# Antibody Fv variants against transcriptional coactivator p15 (PC4)

Target, bacterial PC4: MTDIKRNDTEIVRVSKREYKGHEFIDLRIYYQDDEGDYKPTKKGITINPKLVDELIDALKKEKDSAPEKE

Starting Fv, with heavy (H:) and light (L:) chains each numbered sequentially: VH: QVQLVQSGAEVKKPGASVKVSCKASGYTFTKYLIHWVRQAPGQGLEWMGRILTKNGETKYAPRLQDRVTMTRDTSTSTVYMELSSLRSEDTAVYYCARPEKRSPRYWGQGTTVTVSS VL: DVVMTQSPLSLPVTLGQPASISCKSSQSLFADYIKNRLNWFQQRPGQSPRRLIYWASKRDSGVPDRFSGSGSGTDFTLKISRVEAEDVGVYYCMQNGHFPFTFGQGTRLEIK

Modelled complex:
């Protein structure tokens, strides 16, 4: 499990999870509550572990690209 | 009922330090962080930082980061704010506050700190 | 830092009349998963601040319903439908979406 700082009050948590015998990678926005604990939001994606390398490649490609037009 | 009771007024000289206490009651101390907010005479409110009471982690306003220290004592349900290298512009009322819905909700009575030569 | 700009800074009002206070942020405070990160506080003379509104529009318990908050993103408004003598004081907006948390300059409400 890895937390990436999104901003001062939010993180992106990357974690491997399981549901009904199926593993997946969850990328999800978490916010810090009044106790200091990070709680999940509804904003996130799940990705099949078999697709992670493809996602990594896409992220590397987009890092230095120009923003998409309309 | 949630209550925050702060230590009494302080008069300090420039260059000294001040430590203000804030004793919490009426709730589970480690379940809520504490904010510190100050107000110079006739001025608006300035957020100084916050401390997580469960583990002592702090986040300070960048303008004060070099001079402010916040600590807590879970055995007495008390937080402390220490401001060092005091200047006349640090003259203010200092408030502790407990959040609800991630913004300050329950406020201490305030502690007046006067910095004068 | 996120700059919170209130207007007007001084608000003389006749008893029983409405009052409206504007608050603008230099950055968007909207988040569809945690609401608008905008709060309103009242500070009566000689007292600690009191929270009136959180999430831009939700009244805290014990706050009279003549207070209402509205707005989203960068533009927010606090309204008092009928000003009462007890409403005298300074009103602050505050953002809690970006560190450091920041307040508006305050709006002093007075009875004229």
């Amino acid at each position: 499990m890895t937390d990436i700082k999104r901003n001062d009050t939010e993180i992106v948590r990357v974690s491997k999870r399981e549901y009904k015998g199926h593993e997946f990678i969850d990328l999800r926005i978490y916010y810090q509550d009044d106790e200091g604990d990070y709680k999940p939001t509804k904003k996130g994606i799940t990705i099949n572990p078999k697709l992670v390398d493809e996602l990594i490649d896409a992220l590397k490609k987009e890092k230095d690209s120009a923003p998409e037009k309309e | 009922q949630v209550q925050l009771v702060q230590s009494g007024a302080e008069v300090k000289k420039p260059g000294a330090s001040v430590k203000v206490s804030c004793k919490a009651s009426g709730y589970t101390f480690t379940k809520y962080l504490i904010h510190w907010v100050r107000q110079a005479p006739g001025q608006g409110l300035e957020w100084m930082g916050r401390i997580l009471t469960k583990n002592g982690e702090t986040k300070y306003a960048p303008r004060l980061q070099d001079r402010v220290t916040m600590t807590r004592d879970t055995s007495t349900s008390t937080v402390y704010m220490e401001l060092s290298s005091l200047r006349s512009e640090d003259t203010a009322v200092y408030y502790c506050a407990r959040p609800e819905k991630r913004s300050p909700r329950y406020w201490g009575q305030g502690t007046t700190v006067t910095v004068s030569s | 830092d996120v700059v919170m700009t209130q207007s007007p800074l001084s608000l003389p009002v006749t008893l029983g009349q409405p009052a409206s206070i504007s608050c603008k942020s230099s950055q968007s405070l909207f988040a569809d998963y945690i609401k608008n990160r905008l709060n309103w506080f009242q500070q009566r003379p000689g007292q600690s601040p009191r929270r009136l509104i959180y999430w831009a529009s939700k009244r805290d318990s014990g706050v009279p319903d003549r207070f209402s908050g509205s707005g989203s993103g960068t533009d927010f408004t606090l309204k008092i439908s009928r000003v009462e003598a007890e409403d005298v004081g300074v009103y602050y907006c505050m953002q809690n979406g970006h560190f450091p948390f920041t307040f508006g300059q305050g709006t002093r409400l007075e009875i004229k």

All structures and binding outcomes here were predicted, and none was tested experimentally.

## Heavy-chain loops and CDR-L3

Introducing H:Thr30 to Lys and H:Leu33 to Tyr into CDR-H1 decreased predicted affinity. H:Thr30 had only grazed target Glu35, whereas H:Leu33 had rested against target Asp34 and shared a backbone hydrogen bond with it. The variant could not be placed reliably, so its contacts offered no explanation.

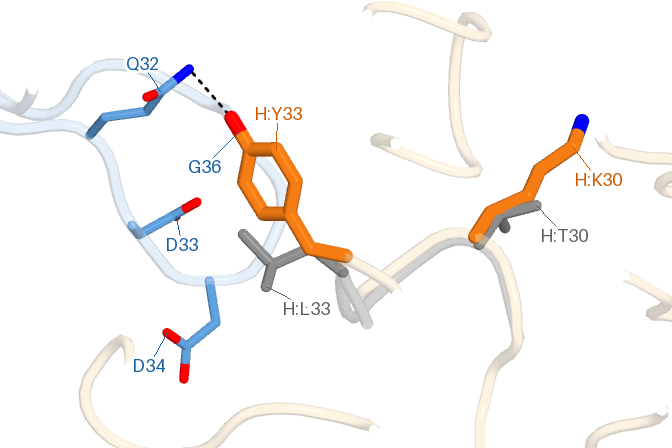
H:Leu33 to Tyr and H:Thr30 to Lys, with old side chains gray, new ones orange, and target Gln32, Asp33, Asp34 and Gly36 blue. Only one of the repeated predictions is pictured each time, with dashes for its possible hydrogen bonds; the text counts only contacts that most of the models share.

Predicted affinity was compromised for H:Arg102 to Trp in CDR-H3 with L:Phe99 to His in CDR-L3. The arginine had lain against target Tyr31, and the phenylalanine against target Asp8 and Thr9. No dependable binding mode emerged, and neither substitution could be blamed alone.

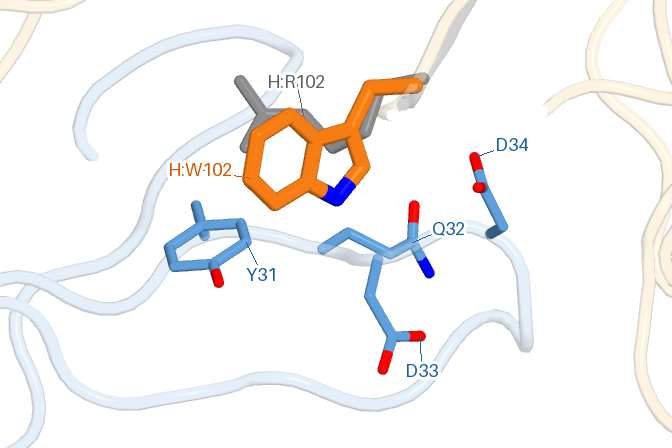
H:Arg102 to Trp beside target Tyr31 through Asp34.

With H:Leu33 to Thr and H:Arg50 to Leu, modelled affinity fell. This step shortened the side chain against target Asp34 and removed the CDR-H2 group that had hydrogen-bonded to target Gln32. Either could have mattered, but the modelled complex was too uncertain to tell. The starting Fv remained the parent sequence.

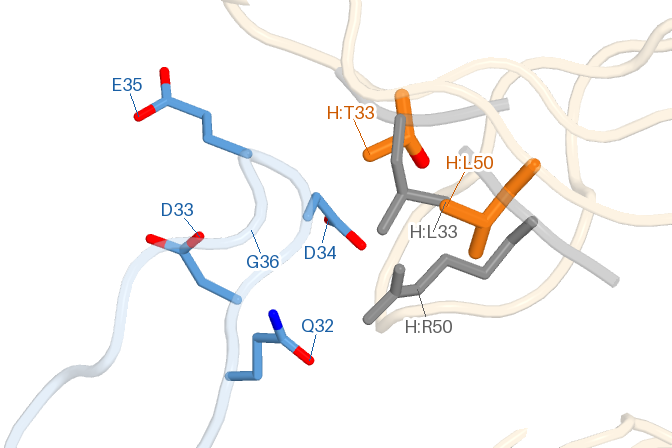
H:Leu33 to Thr and H:Arg50 to Leu near target Gln32 through Gly36.

## Light-chain loops along target Asn7 to Glu10

Scoring L:Tyr33 to Asp in CDR-L1 with L:His98 to Asn in CDR-L3 suggested better predicted binding, and both entered the parent sequence. The tyrosine had hydrogen-bonded to target Glu10 and covered Ile29, Thr41 and Lys43. Aspartate kept the Thr41 contact but put a negative charge near Glu10, while L:Asn98 only brushed the target. Neighbouring L:Asp32 settled against target Ile29 and Lys43, although the contacts did not clearly explain the gain.

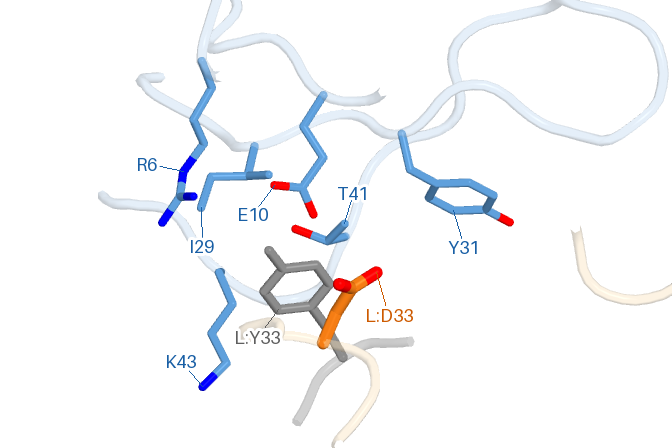
L:Tyr33 to Asp among target Glu10, Ile29, Thr41 and Lys43.

Introducing L:Gly97 to Leu into CDR-L3 increased predicted affinity. The backbone hydrogen bond to target Thr9 persisted, the new side chain reached target Asn7, and L:Asn98 closed in on target Asp8. Leucine probably covered surface that glycine, lacking a side chain, had left open. It was carried forward.

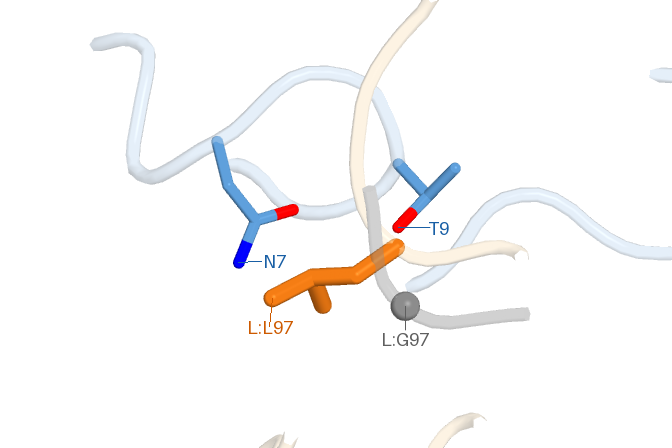
L:Gly97 to Leu beside target Asn7 and Thr9.

Computed affinity was compromised for H:Pro99 to Ala in CDR-H3 with L:Asp32 to Gln in CDR-L1. Alanine gave up most of proline's contact with target Asp34. Neutral glutamine lay against target Arg6 and Ile29, but lost aspartate's salt bridges to Arg6 and Lys43 and its backbone hydrogen bonds. Losses on either chain could have been responsible.

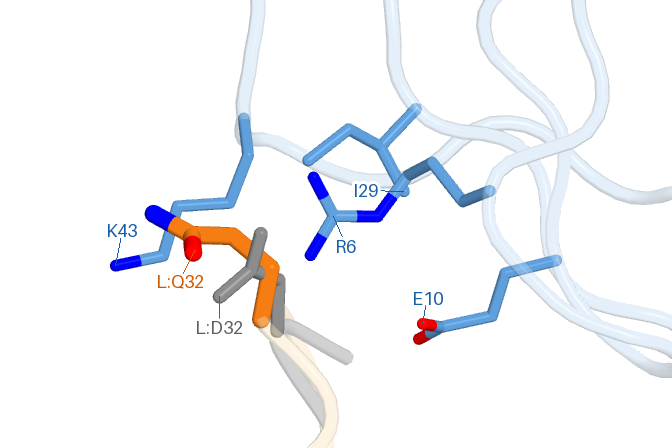
L:Asp32 to Gln among target Arg6, Glu10, Ile29 and Lys43.

With L:Asn96 to Leu and L:Phe99 to Lys, predicted affinity fell. Position L:96 scarcely reached target Thr9 in either form. Lysine kept the contacts with target Asp8 and added a hydrogen bond to its backbone, but L:Asn98 no longer rested against that residue. The extra hydrogen bond was apparently not enough to offset the other changes.

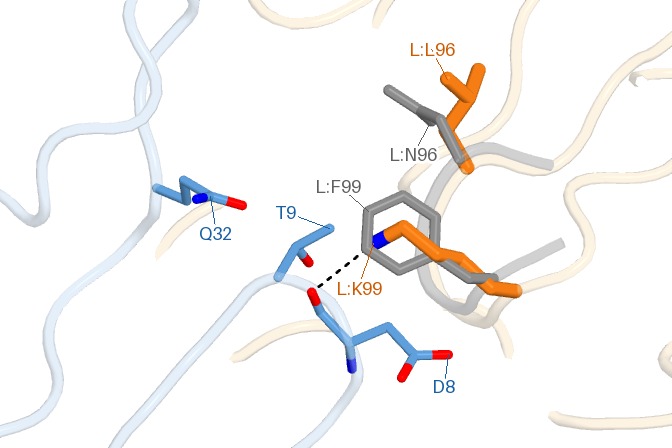
L:Phe99 to Lys and L:Asn96 to Leu near target Asp8, Thr9 and Gln32.

## CDR-H2 and the light-chain loops

Scoring H:Leu52 to His with L:Asp33 to Ile suggested far poorer predicted binding. The CDR-H2 leucine had sat against target Gly36, where a nonpolar side chain can approach the backbone closely. Isoleucine removed the like charge near target Glu10, yet the variant had no trustworthy placement, leaving the cause unresolved.

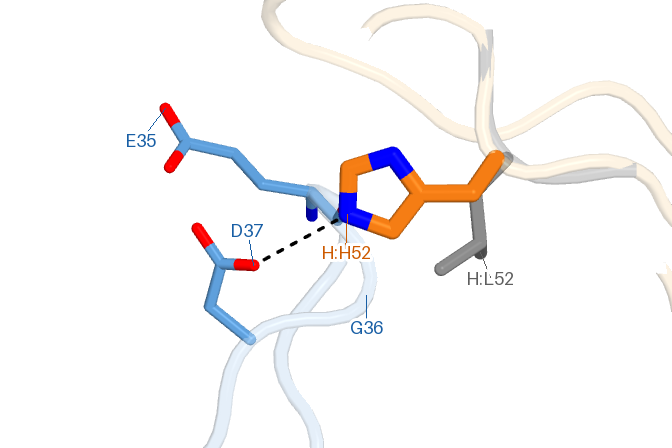
H:Leu52 to His beside target Glu35, Gly36 and Asp37.

Introducing L:Asp32 to Gly and L:Ile34 to Asp increased modelled affinity, and both were retained. Glycine kept the backbone hydrogen bond to target Glu10 but surrendered the salt bridges to Arg6 and Lys43. Position L:34, previously without a consistent contact, now formed its own salt bridge to target Lys43. The carboxylate may have been better placed there, though this step did not separate the substitutions.

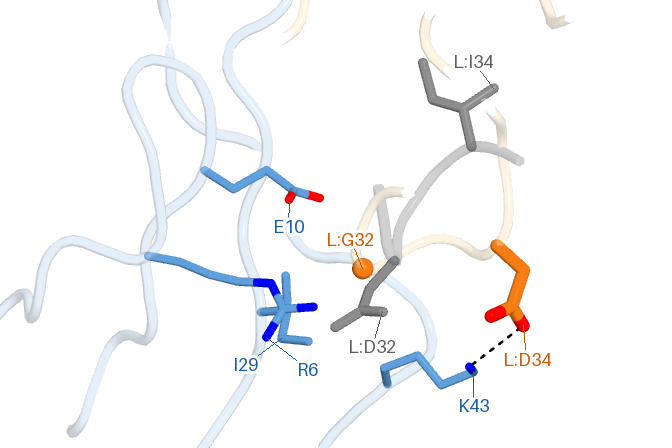
L:Asp32 to Gly and L:Ile34 to Asp near target Arg6, Glu10, Ile29 and Lys43.

Predicted affinity was compromised for L:Asn98 to Tyr. Asparagine had nestled against target Asp8 and hydrogen-bonded to its backbone, whereas the larger tyrosine leaned on target Asn7. Although L:Phe99 gained contact with target Thr9, the short amide appeared better suited to this loop.

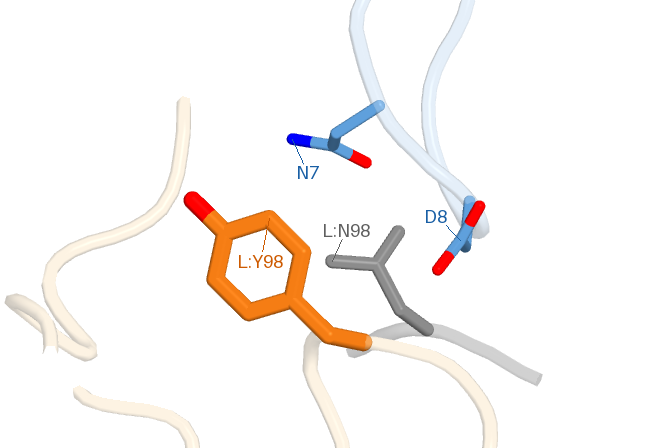
L:Asn98 to Tyr beside target Asn7 and Asp8.

## Around target Tyr31 to Asp34

With H:Arg50 to Gln and H:Arg102 to Leu, predicted affinity rose, and both joined the parent sequence. Position H:50 by then only skimmed target Gln32, with either residue. H:Leu102 lost arginine's contact with Gln32 but kept those with target Tyr31 and Asp33, along with the backbone hydrogen bond to Asp34, so a positive charge seemed unnecessary there. Elsewhere, L:Phe99 met target Thr9 and L:Asp33 no longer sat close to target Glu10, which may have helped.

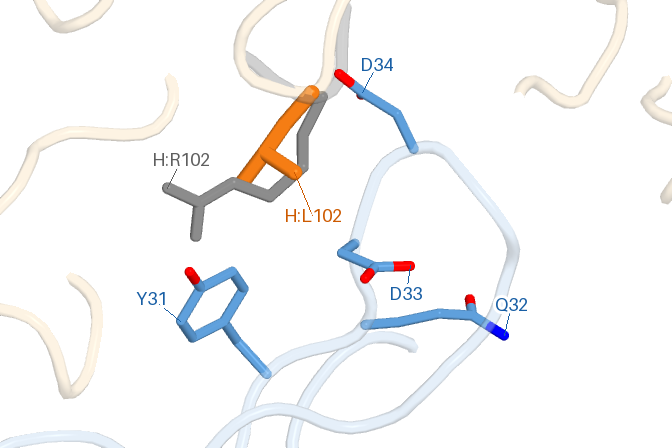
H:Arg102 to Leu beside target Tyr31 through Asp34.

Scoring H:Leu33 to Phe with L:Phe99 to Leu suggested poorer predicted binding. The ring at H:33 extended contact to target Gln32 and Gly36, but H:Lys31 lost its salt bridge to target Glu35. Both L:Leu99 and L:Phe101 now lacked contact with target Thr9. These losses plausibly outweighed the broader heavy-chain contact.

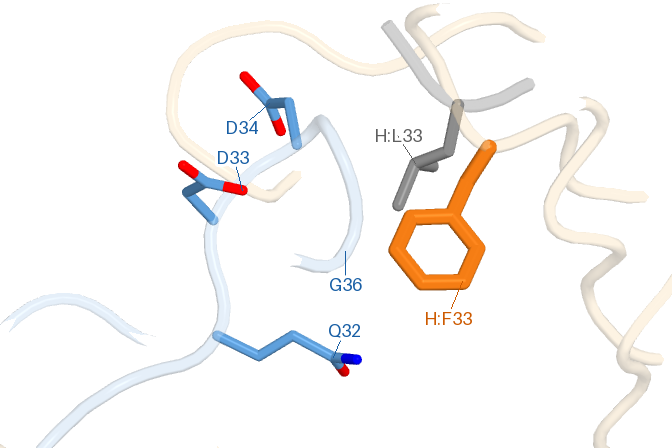
H:Leu33 to Phe near target Gln32, Asp33, Asp34 and Gly36.

Introducing H:Leu102 to Asn and L:Gly32 to Asp greatly decreased predicted affinity. Asparagine added hydrogen bonds along target Gln32 to Asp34 but left Tyr31. L:Asp32 regained its salt bridge to target Arg6, yet both it and L:Asp33 lay near target Glu10. Crowded negative charge and lost nonpolar contact may have cost more than the new polar bonds returned.

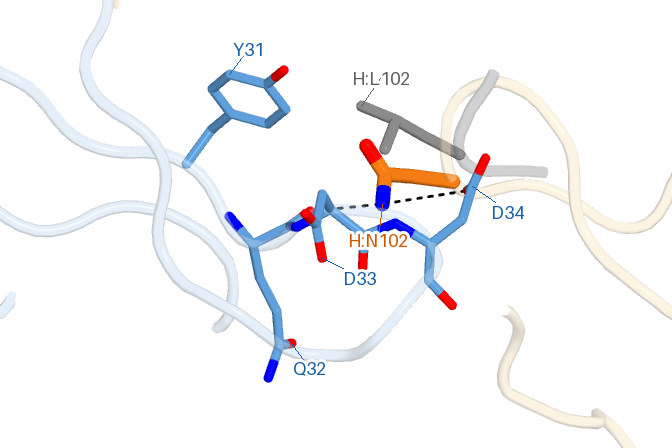
H:Leu102 to Asn beside target Tyr31 through Asp34.

Modelled affinity was compromised for H:Glu100 to Lys with L:Asp33 to Glu. Reversing the charge in CDR-H3 created no salt bridge, as H:100 stayed at the fringe of target Asp34. The longer L:Glu33 reached target Tyr31 and Thr41, while H:Leu102 shifted from Tyr31 to target Thr9 and Gln32, and L:Phe99 lost Thr9. That rearrangement may have been a poorer fit.

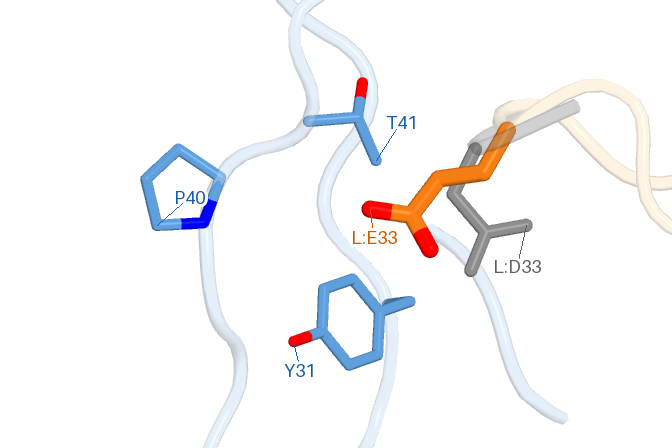
L:Asp33 to Glu near target Tyr31, Pro40 and Thr41.

With H:Glu100 to Gly and H:Leu102 to His, computed affinity fell. Histidine reproduced leucine's contacts and H:100 remained peripheral, so the local contacts explained little. The cost may have been indirect, since L:Asp33 again approached target Glu10 and L:Phe99 left target Thr9.

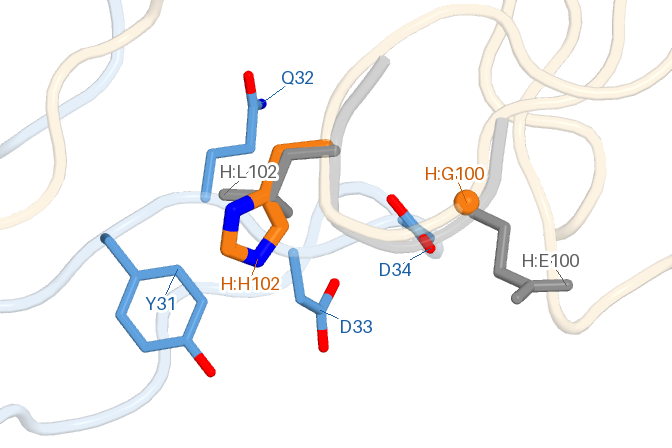
H:Leu102 to His and H:Glu100 to Gly near target Tyr31 through Asp34.

## CDR-L1, CDR-H1 and CDR-L3

Scoring L:Gly32 to Tyr suggested poorer predicted binding. Tyrosine kept the backbone hydrogen bond to target Glu10, added another to Lys43, and spread over Glu10, Ile29, Tyr31 and Thr41. The richer contacts did not account for the decline. With L:Asp34 in place, the loop may have preferred glycine's small size or backbone freedom.

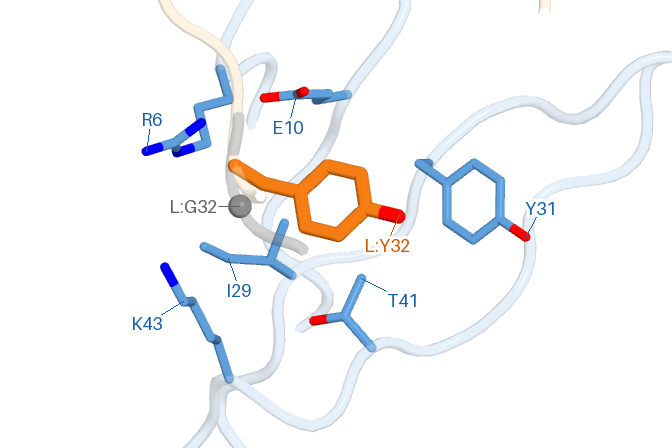
L:Gly32 to Tyr among target Glu10, Ile29, Tyr31, Thr41 and Lys43.

Introducing H:Leu33 to His and L:Leu97 to Ser sharply decreased predicted affinity. Histidine preserved the contacts with target Asp34 and added a hydrogen bond to its backbone. Serine held the backbone bond to target Thr9 but lost Asn7, while L:Phe99 left Thr9 and L:Asp33 neared target Glu10. The result fitted the earlier benefit of L:Leu97, though histidine may have shared the blame.

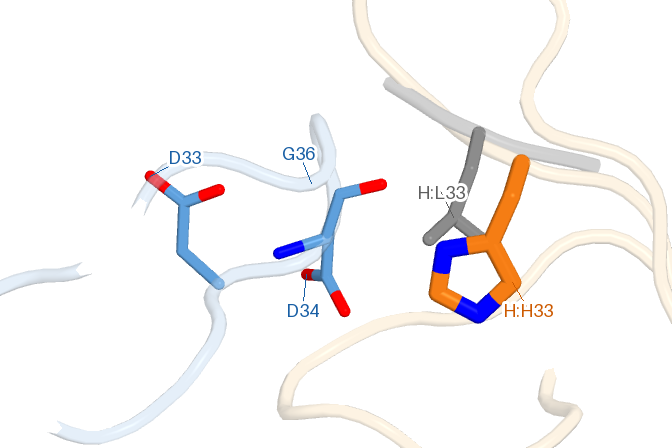
H:Leu33 to His beside target Asp33, Asp34 and Gly36.

## The whole interface

The best design carried H:Arg50 to Gln, H:Arg102 to Leu, L:Asp32 to Gly, L:Tyr33 to Asp, L:Ile34 to Asp, L:Gly97 to Leu and L:His98 to Asn. Its predicted binding was far better than that of the starting Fv, and its interface was modelled with confidence.

Its sequence: VH: QVQLVQSGAEVKKPGASVKVSCKASGYTFTKYLIHWVRQAPGQGLEWMGQILTKNGETKYAPRLQDRVTMTRDTSTSTVYMELSSLRSEDTAVYYCARPEKLSPRYWGQGTTVTVSS VL: DVVMTQSPLSLPVTLGQPASISCKSSQSLFAGDDKNRLNWFQQRPGQSPRRLIYWASKRDSGVPDRFSGSGSGTDFTLKISRVEAEDVGVYYCMQNLNFPFTFGQGTRLEIK

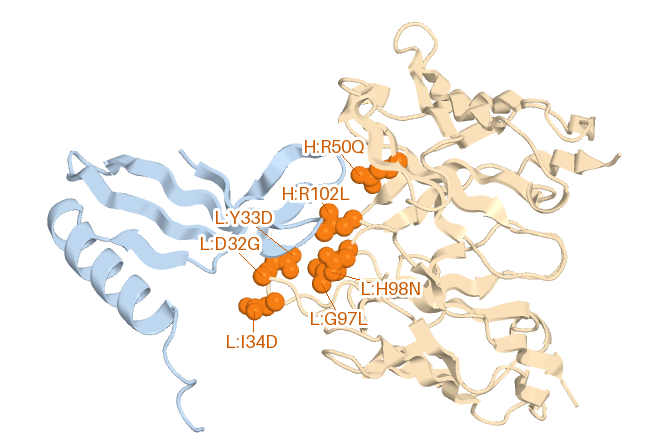
The whole complex, with the target pale blue, the Fv pale orange, and side chains that differed from the start as orange spheres.

Along target Asn7 to Thr9, the predictions favored backbone hydrogen bonds supported by leucine at L:97, a short amide at L:98 and phenylalanine at L:99. In CDR-L1 they favored glycine at L:32 and a carboxylate at L:34 facing target Lys43. Only the preferences at L:97, L:98 and L:32 were supported by single substitutions.

On the heavy chain, the favored arrangement held target Asp34 through the backbones of H:33, H:101 and H:102, with H:Tyr32 and H:Pro99 alongside. Leucines at H:33, H:52 and H:102 supplied medium-sized nonpolar contacts, while H:Lys31 and H:Lys54 paired with target Glu35 and Asp37, respectively.

The predictions generally disfavored crowding acids near target Glu10, losing contact with target Thr9, and replacing those leucines with rings or polar groups, although this evidence came from paired substitutions. Added bulk or hydrogen bonds alone were no assurance of better predicted binding.